Student: The target is an archaeal protein containing a MarR-type helix-turn-helix domain: MLEAVIGILGRSVFPEDKLRDMVTKYKKNPEQYVRGYNLCDGEHAVIDIAKEIGVAGPTLSPILTDWKDRGIIYEVTKTGGKFYRKLYKLEEKHREQSNEDKVPKPTPTSESALAEQPEKTPSIDN

The starting binder is a nanobody: QVQLQESGGGLVQAGGSLRLSCAASGTTISTNNMGWYRQAPGKEREFVAAIGRDGYTLYADSVKGRFTISRDNAKNTVYLQMNSLKPEDTAVYYCAVSRSKYSLYEGYDYWGQGTQVTVSS

This is the structural model for those sequences.
Amino acid sequence: MLEAVIGILGRSVFPEDKLRDMVTKYKKNPEQYVRGYNLCDGEHAVIDIAKEIGVAGPTLSPILTDWKDRGIIYEVTKTGGKFYRKLYKLEEKHREQSNEDKVPKPTPTSESALAEQPEKTPSIDN
Amino acid sequence: QVQLQESGGGLVQAGGSLRLSCAASGTTISTNNMGWYRQAPGKEREFVAAIGRDGYTLYADSVKGRFTISRDNAKNTVYLQMNSLKPEDTAVYYCAVSRSKYSLYEGYDYWGQGTQVTVSS
Repeated sequence: MLEAVIGILGRSVFPEDKLRDMVTKYKKNPEQYVRGYNLCDGEHAVIDIAKEIGVAGPTLSPILTDWKDRGIIYEVTKTGGKFYRKLYKLEEKHREQSNEDKVPKPTPTSESALAEQPEKTPSIDN
Repeated sequence: QVQLQESGGGLVQAGGSLRLSCAASGTTISTNNMGWYRQAPGKEREFVAAIGRDGYTLYADSVKGRFTISRDNAKNTVYLQMNSLKPEDTAVYYCAVSRSKYSLYEGYDYWGQGTQVTVSS
């Protein structure tokens, strides 16, 4: 119930294109941060989100604080720590295109792949 | 050719204020992303604050609400106003510029020599 109200109000104040811009602004790898935003579900700690999207915790922490102060996430008090929740889910881009919809190309399991490029990672076609 | 010169550091008591300046030459700050970093002895350099070419600002958690980054494009200078200083803020402060238009958090290519800030308890 409360989440639905927050999502409705969030869409009114921050339409999807505005929210996406705020999440991805000044980000070298914007889709990592769209994924990071969606992981703000009240159940992931900051360090867990950082691991999942492949950024260092010290890089992510000020970004989450900035998002909270700008009103696009909110803090949820839970036993055992501080957690954040998104206003609503952003659509994630994948290697899409074409008729075939496939989801899971896993993110690389290791850090070496993250020094990645300005090169357009293709929306992947198969 | 890009050169950055920090100034304004010094010794100050806890609770005090300092304003750091970073004068740039060989580049125009209004078309770049500018940042402040700091490094305490024996620690890794850490992010403090950044300002994007459009005025977007970002602050480290430890300084938010106390530090303010700003710039004066006419003087080609970036500032860091530091209020309510704590002993934990003691470090060498470095100004940096990124010529990439896409990142405030990393990818800084040019660095100043640093200015020492010491906060006594």

How does it sit on the target?

Tutor: All the structures and outcomes here are computed predictions, untested by experiment. Numbering runs sequentially along each chain, without an antibody scheme.

The binder covers a target loop and a neighbouring helical surface. Its Asn33 in CDR1, Asp54 and Tyr56 in CDR2, and Leu104 in CDR3 gather around the loop's Tyr26. Binder Leu58 lies against target Ile63 and Asp66, and binder Tyr105 against Lys27, Thr59 and Ile63. From the framework, Asp61 hydrogen-bonds to target Ser61 and Thr65, while Lys64 forms salt bridges with target Asp66 and Asp69.

Each candidate is made from, and compared with, the best design so far, called the template.

Student: What does Asp54→Ile do in CDR2?

Tutor: It is predicted to weaken binding, so Asp54 stays. The aspartate forms a salt bridge with target Lys25 and hydrogen-bonds to Tyr26. Isoleucine's side chain can do neither, which may be why this candidate cannot be placed reliably on the target.

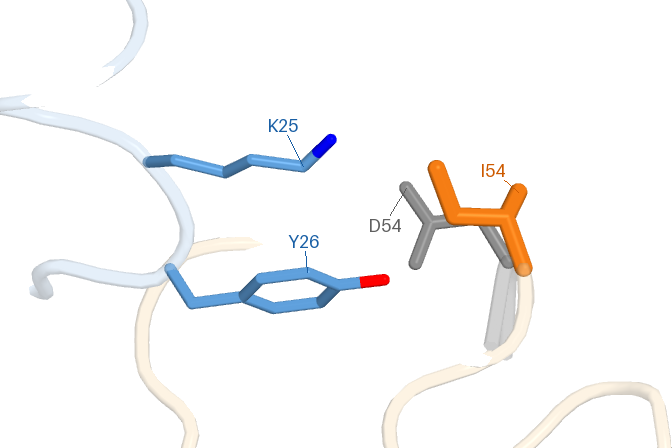
Asp54→Ile laid onto the template's pose, with the old side chain gray, the new one orange, and target Lys25 and Tyr26 blue. Only one of the repeated predictions is pictured each time, with dashes for its possible hydrogen bonds; a bond that most other predictions lack is treated as absent in the text.

Student: And Leu58→Val, also in CDR2?

Tutor: The modelled interaction is about the same, and the template stands. The shorter valine keeps the contact with target Asp66 but loses Ile63 as the binder shifts. A smaller aliphatic side chain seems tolerable in this design.

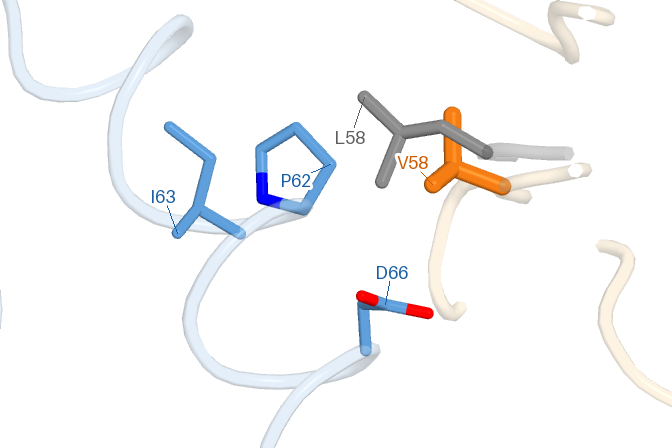
Leu58→Val beside target Pro62, Ile63 and Asp66.

Student: What about Ser103→Arg in CDR3?

Tutor: The predicted effect is neutral, so serine remains. It only grazes target Tyr26, whereas arginine rests against Lys28. Bringing two positive side chains together may offset whatever that contact offers.

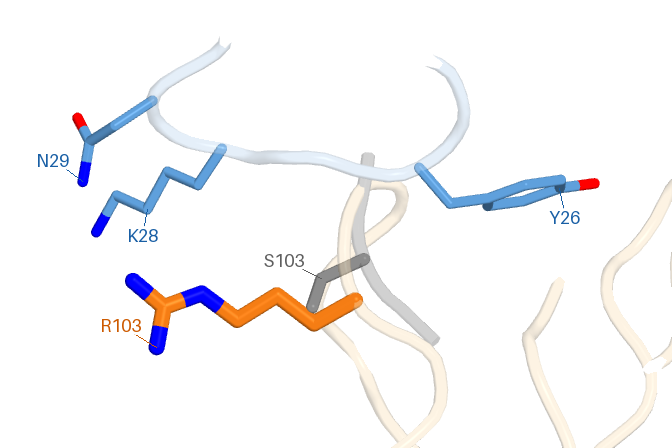
Ser103→Arg with target Tyr26, Lys28 and Asn29.

Student: How does Tyr105→Thr fare in the same loop?

Tutor: It is predicted to strengthen binding greatly, and this candidate becomes the template. Tyrosine lies against target Lys27, Thr59 and Ile63, while threonine just brushes Thr59, and the binder repositions. Lost contacts alone do not explain a gain. Perhaps the bulky ring keeps the rest of the interface from settling.

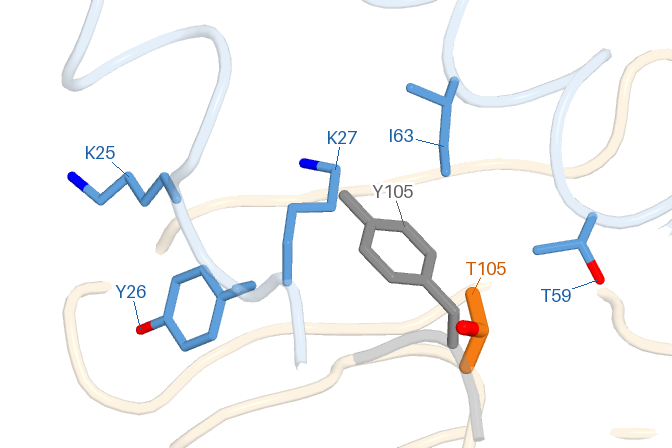
Tyr105→Thr near target Lys27, Thr59 and Ile63.

Student: With Thr105 in place, what does Tyr56→Trp do in CDR2?

Tutor: The modelled interaction gets much weaker, so Tyr56 is kept. Tyrosine sits among target Lys25, Tyr26, Asp66 and Arg70, hydrogen-bonding to the latter two. Tryptophan reaches Met22 but gives up Asp66 and those bonds.

The binder also moves. Its framework gains contact with target Pro62 and Thr65, but its Asn33 leaves Tyr26 and its Leu58 leaves Ile63. That wider rearrangement may contribute to the cost.

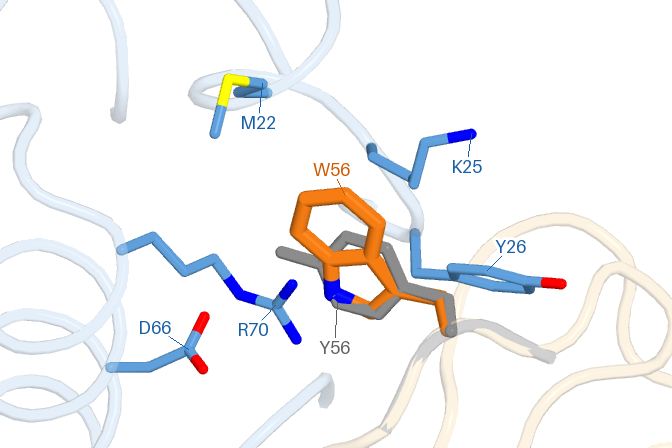
Tyr56→Trp among target Met22, Lys25, Tyr26, Asp66 and Arg70, with the template laid onto the new pose.

Student: What happens with Ser103→Thr in CDR3?

Tutor: The predicted effect is negative, and the template is unchanged. Both side chains scarcely reach target Tyr26. The pose shifts, but the contacts offer no clear explanation.

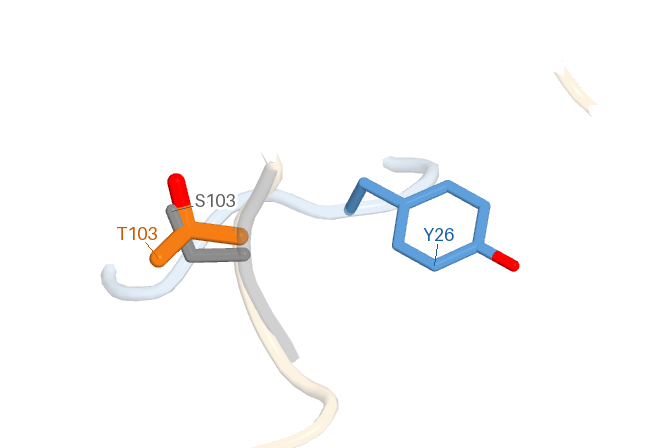
Ser103→Thr near target Tyr26, with the template laid onto the new pose.

Student: And Leu58→Ile in CDR2?

Tutor: This substitution is predicted to weaken binding and is set aside. Isoleucine keeps target Ile63 and Asp66 and adds Pro62. As the binder shifts, its Asp61 settles against target Thr65, but its Lys64 loses the salt bridge to Asp66. That loss may outweigh the added packing.

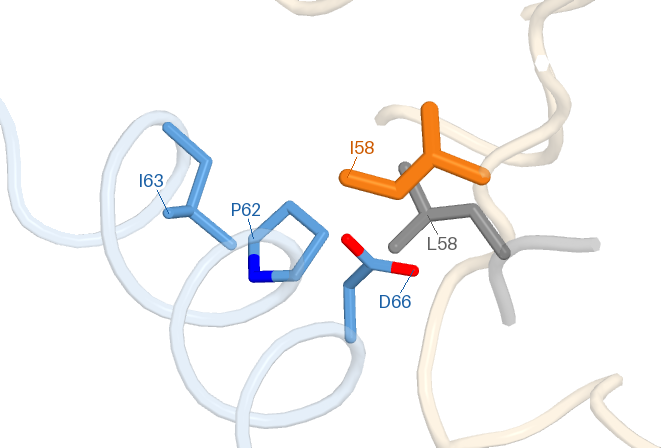
Leu58→Ile beside target Pro62, Ile63 and Asp66.

Student: What comes of Tyr102→Gln in CDR3?

Tutor: The modelled interaction gets stronger, so Gln102 joins Thr105 in the template. Before the substitution, tyrosine only skims target Tyr26, Lys27 and Lys28. With glutamine the pose adjusts, and the residue lies against Lys28 and makes a backbone-to-backbone hydrogen bond with Lys27. A slimmer, flexible side chain plausibly lets the two main chains meet.

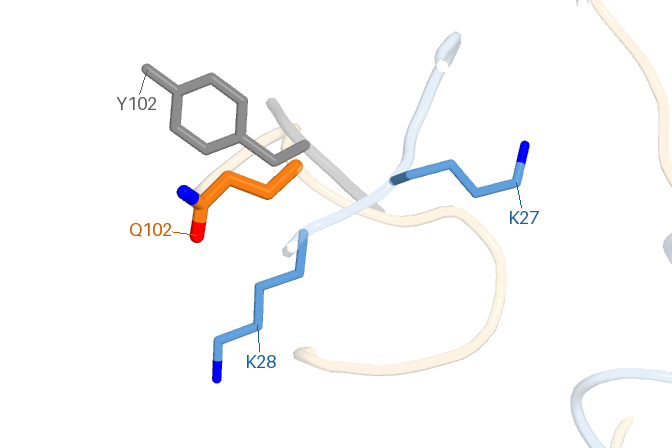
Tyr102→Gln alongside target Lys27 and Lys28.

Student: What does Tyr56→Trp do on this template?

Tutor: Predicted binding is essentially unchanged, and tyrosine stays. Tryptophan again gains target Met22 and loses the hydrogen bonds to Asp66 and Arg70, but now the pose and the other contacts hold. This suggests that the earlier penalty owes much to the rearrangement, and that a substitution's effect depends on the surrounding design.

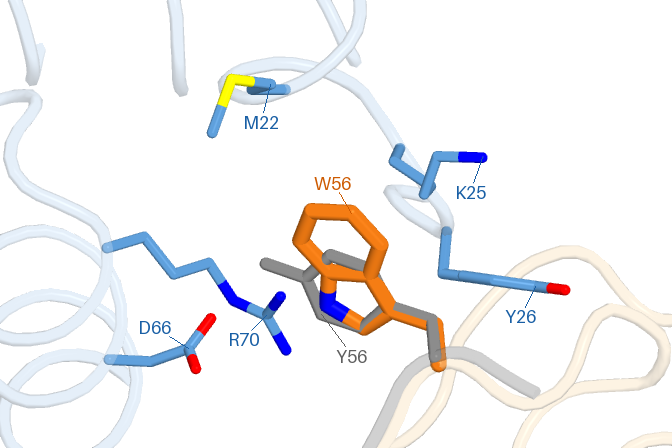
Tyr56→Trp with target Met22, Lys25, Tyr26, Asp66 and Arg70.

Student: How about Leu58→Phe in CDR2?

Tutor: The predicted effect is strongly negative, so leucine is retained. Both residues touch target Pro62, Ile63 and Asp66, but the larger ring appears to push the binder out of position. Binder Tyr56 loses its packing against Asp66, Asp61 its packing against Ser61, and Gln102 its backbone bond to Lys27.

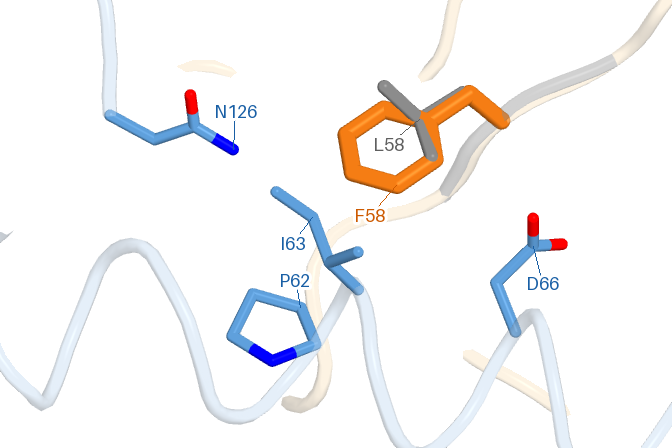
Leu58→Phe by target Pro62, Ile63 and Asp66, with the template laid onto the new pose.

Student: And next door, Tyr59→Val?

Tutor: It is predicted to weaken binding and is not carried forward. Either residue makes only glancing contact with target Pro62. However, binder Lys64 loses its salt bridge to target Asp66 and its packing against Asp69, so Tyr59 may help position that stretch of framework.

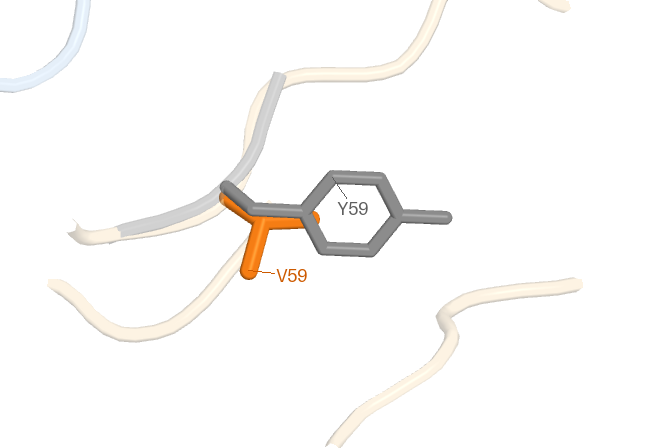
Tyr59→Val, with no target residue close enough to be drawn.

Student: What does Tyr56→Asn give in CDR2?

Tutor: A far weaker modelled interaction, so the template stands. No dependable pose emerges, leaving the new contacts unknown. Asparagine can hydrogen-bond, but it is probably too small to span from target Lys25 and Tyr26 to Arg70 as both aromatic residues do.

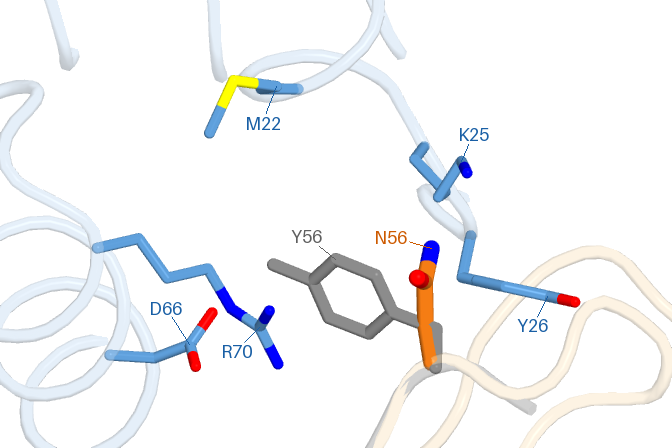
Tyr56→Asn laid onto the template's pose, near target Lys25, Tyr26, Asp66 and Arg70.

Student: What about Asn33→Tyr in CDR1?

Tutor: Binding is predicted to weaken sharply, and Asn33 stays. Asparagine rests against target Tyr26, while the candidate has no trustworthy placement. There may be too little room for another ring among the binder residues surrounding Tyr26.

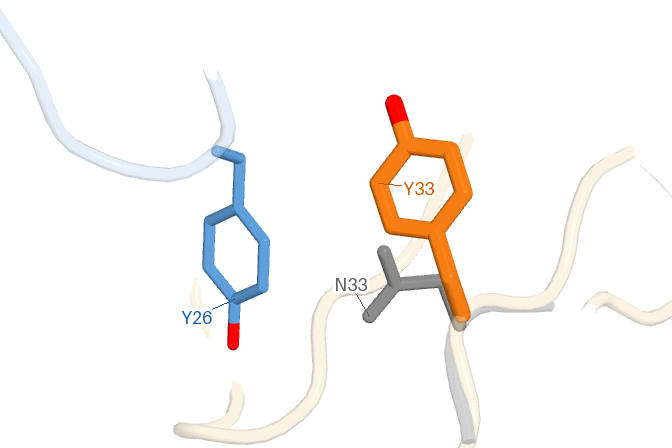
Asn33→Tyr laid onto the template's pose, beside target Tyr26.

Student: How does Leu104→Ile fare in CDR3?

Tutor: The modelled interaction gets much weaker, so leucine remains. Isoleucine still lies against target Tyr26 and even adds a backbone-to-backbone hydrogen bond with it. Yet binder Tyr56 loses its packing against Asp66 and its hydrogen bond to Arg70, and binder Gln102 no longer rests on Lys28. Branching closer to the backbone may disturb the fit around Tyr26.

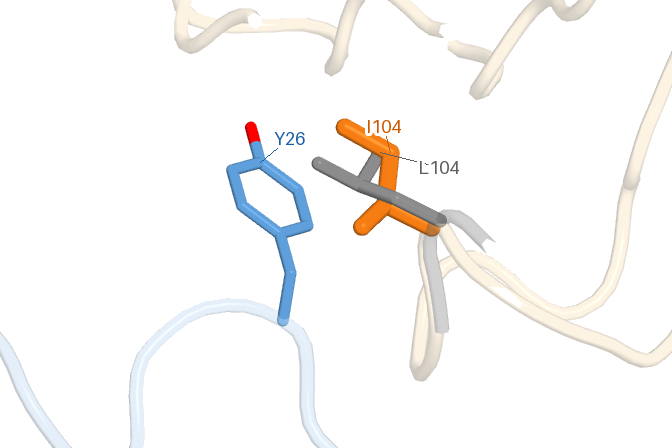
Leu104→Ile at target Tyr26, with the template laid onto the new pose.

Student: And Thr105→Gln in the same loop?

Tutor: The predicted effect is positive, and this candidate becomes the template. Threonine hardly reaches target Thr59. With a shift in pose, glutamine lies against it and hydrogen-bonds to its backbone. It seems to supply reach and a polar tip without tyrosine's bulk.

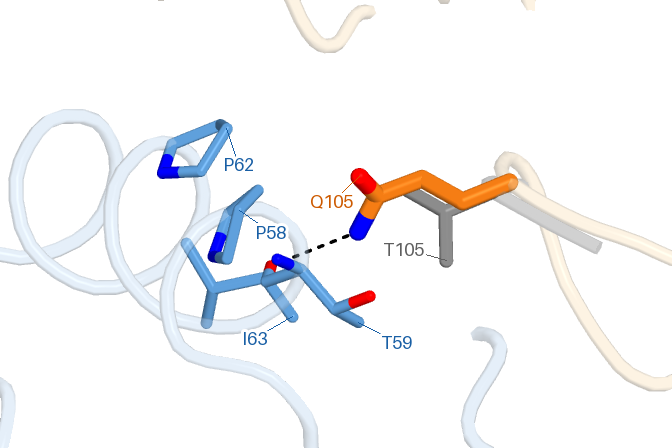
Thr105→Gln near target Pro58, Thr59, Pro62 and Ile63.

Student: Which design is best overall?

Tutor: The one carrying Tyr102→Gln/Tyr105→Gln, which is predicted to bind far more strongly than the starting design. Its sequence is: QVQLQESGGGLVQAGGSLRLSCAASGTTISTNNMGWYRQAPGKEREFVAAIGRDGYTLYADSVKGRFTISRDNAKNTVYLQMNSLKPEDTAVYYCAVSRSKQSLQEGYDYWGQGTQVTVSS

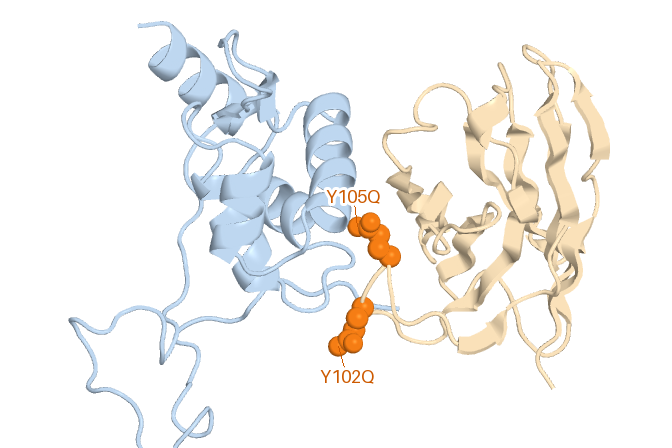
The final complex, with the target pale blue, the binder pale orange, and the side chains from Tyr102→Gln/Tyr105→Gln as orange spheres.

Student: So what does this target want from a binder?

Tutor: The predictions favor a close fit around target Tyr26, made by a compact Asn33, an acidic Asp54 that also pairs with target Lys25, and leucine at 104. Binder position 56 suits an aromatic ring linking the target's loop and helix, with tyrosine more dependable than tryptophan.

Along the helix, they favor leucine at binder position 58, though valine is tolerated in the starting design. Framework Asp61 and Lys64 supply hydrogen bonds and salt bridges, with Tyr59 possibly supporting Lys64. In CDR3, glutamine is preferred to tyrosine at both 102, by target Lys27 and Lys28, and 105, by target Thr59.

They disfavor tyrosine at 33, isoleucine at 54, asparagine at 56, phenylalanine at 58 and valine at 59. Even conservative swaps, such as isoleucine at 58 or 104 and threonine at 103, weaken predicted binding, so any new contact has to be weighed against what changes across the rest of the interface.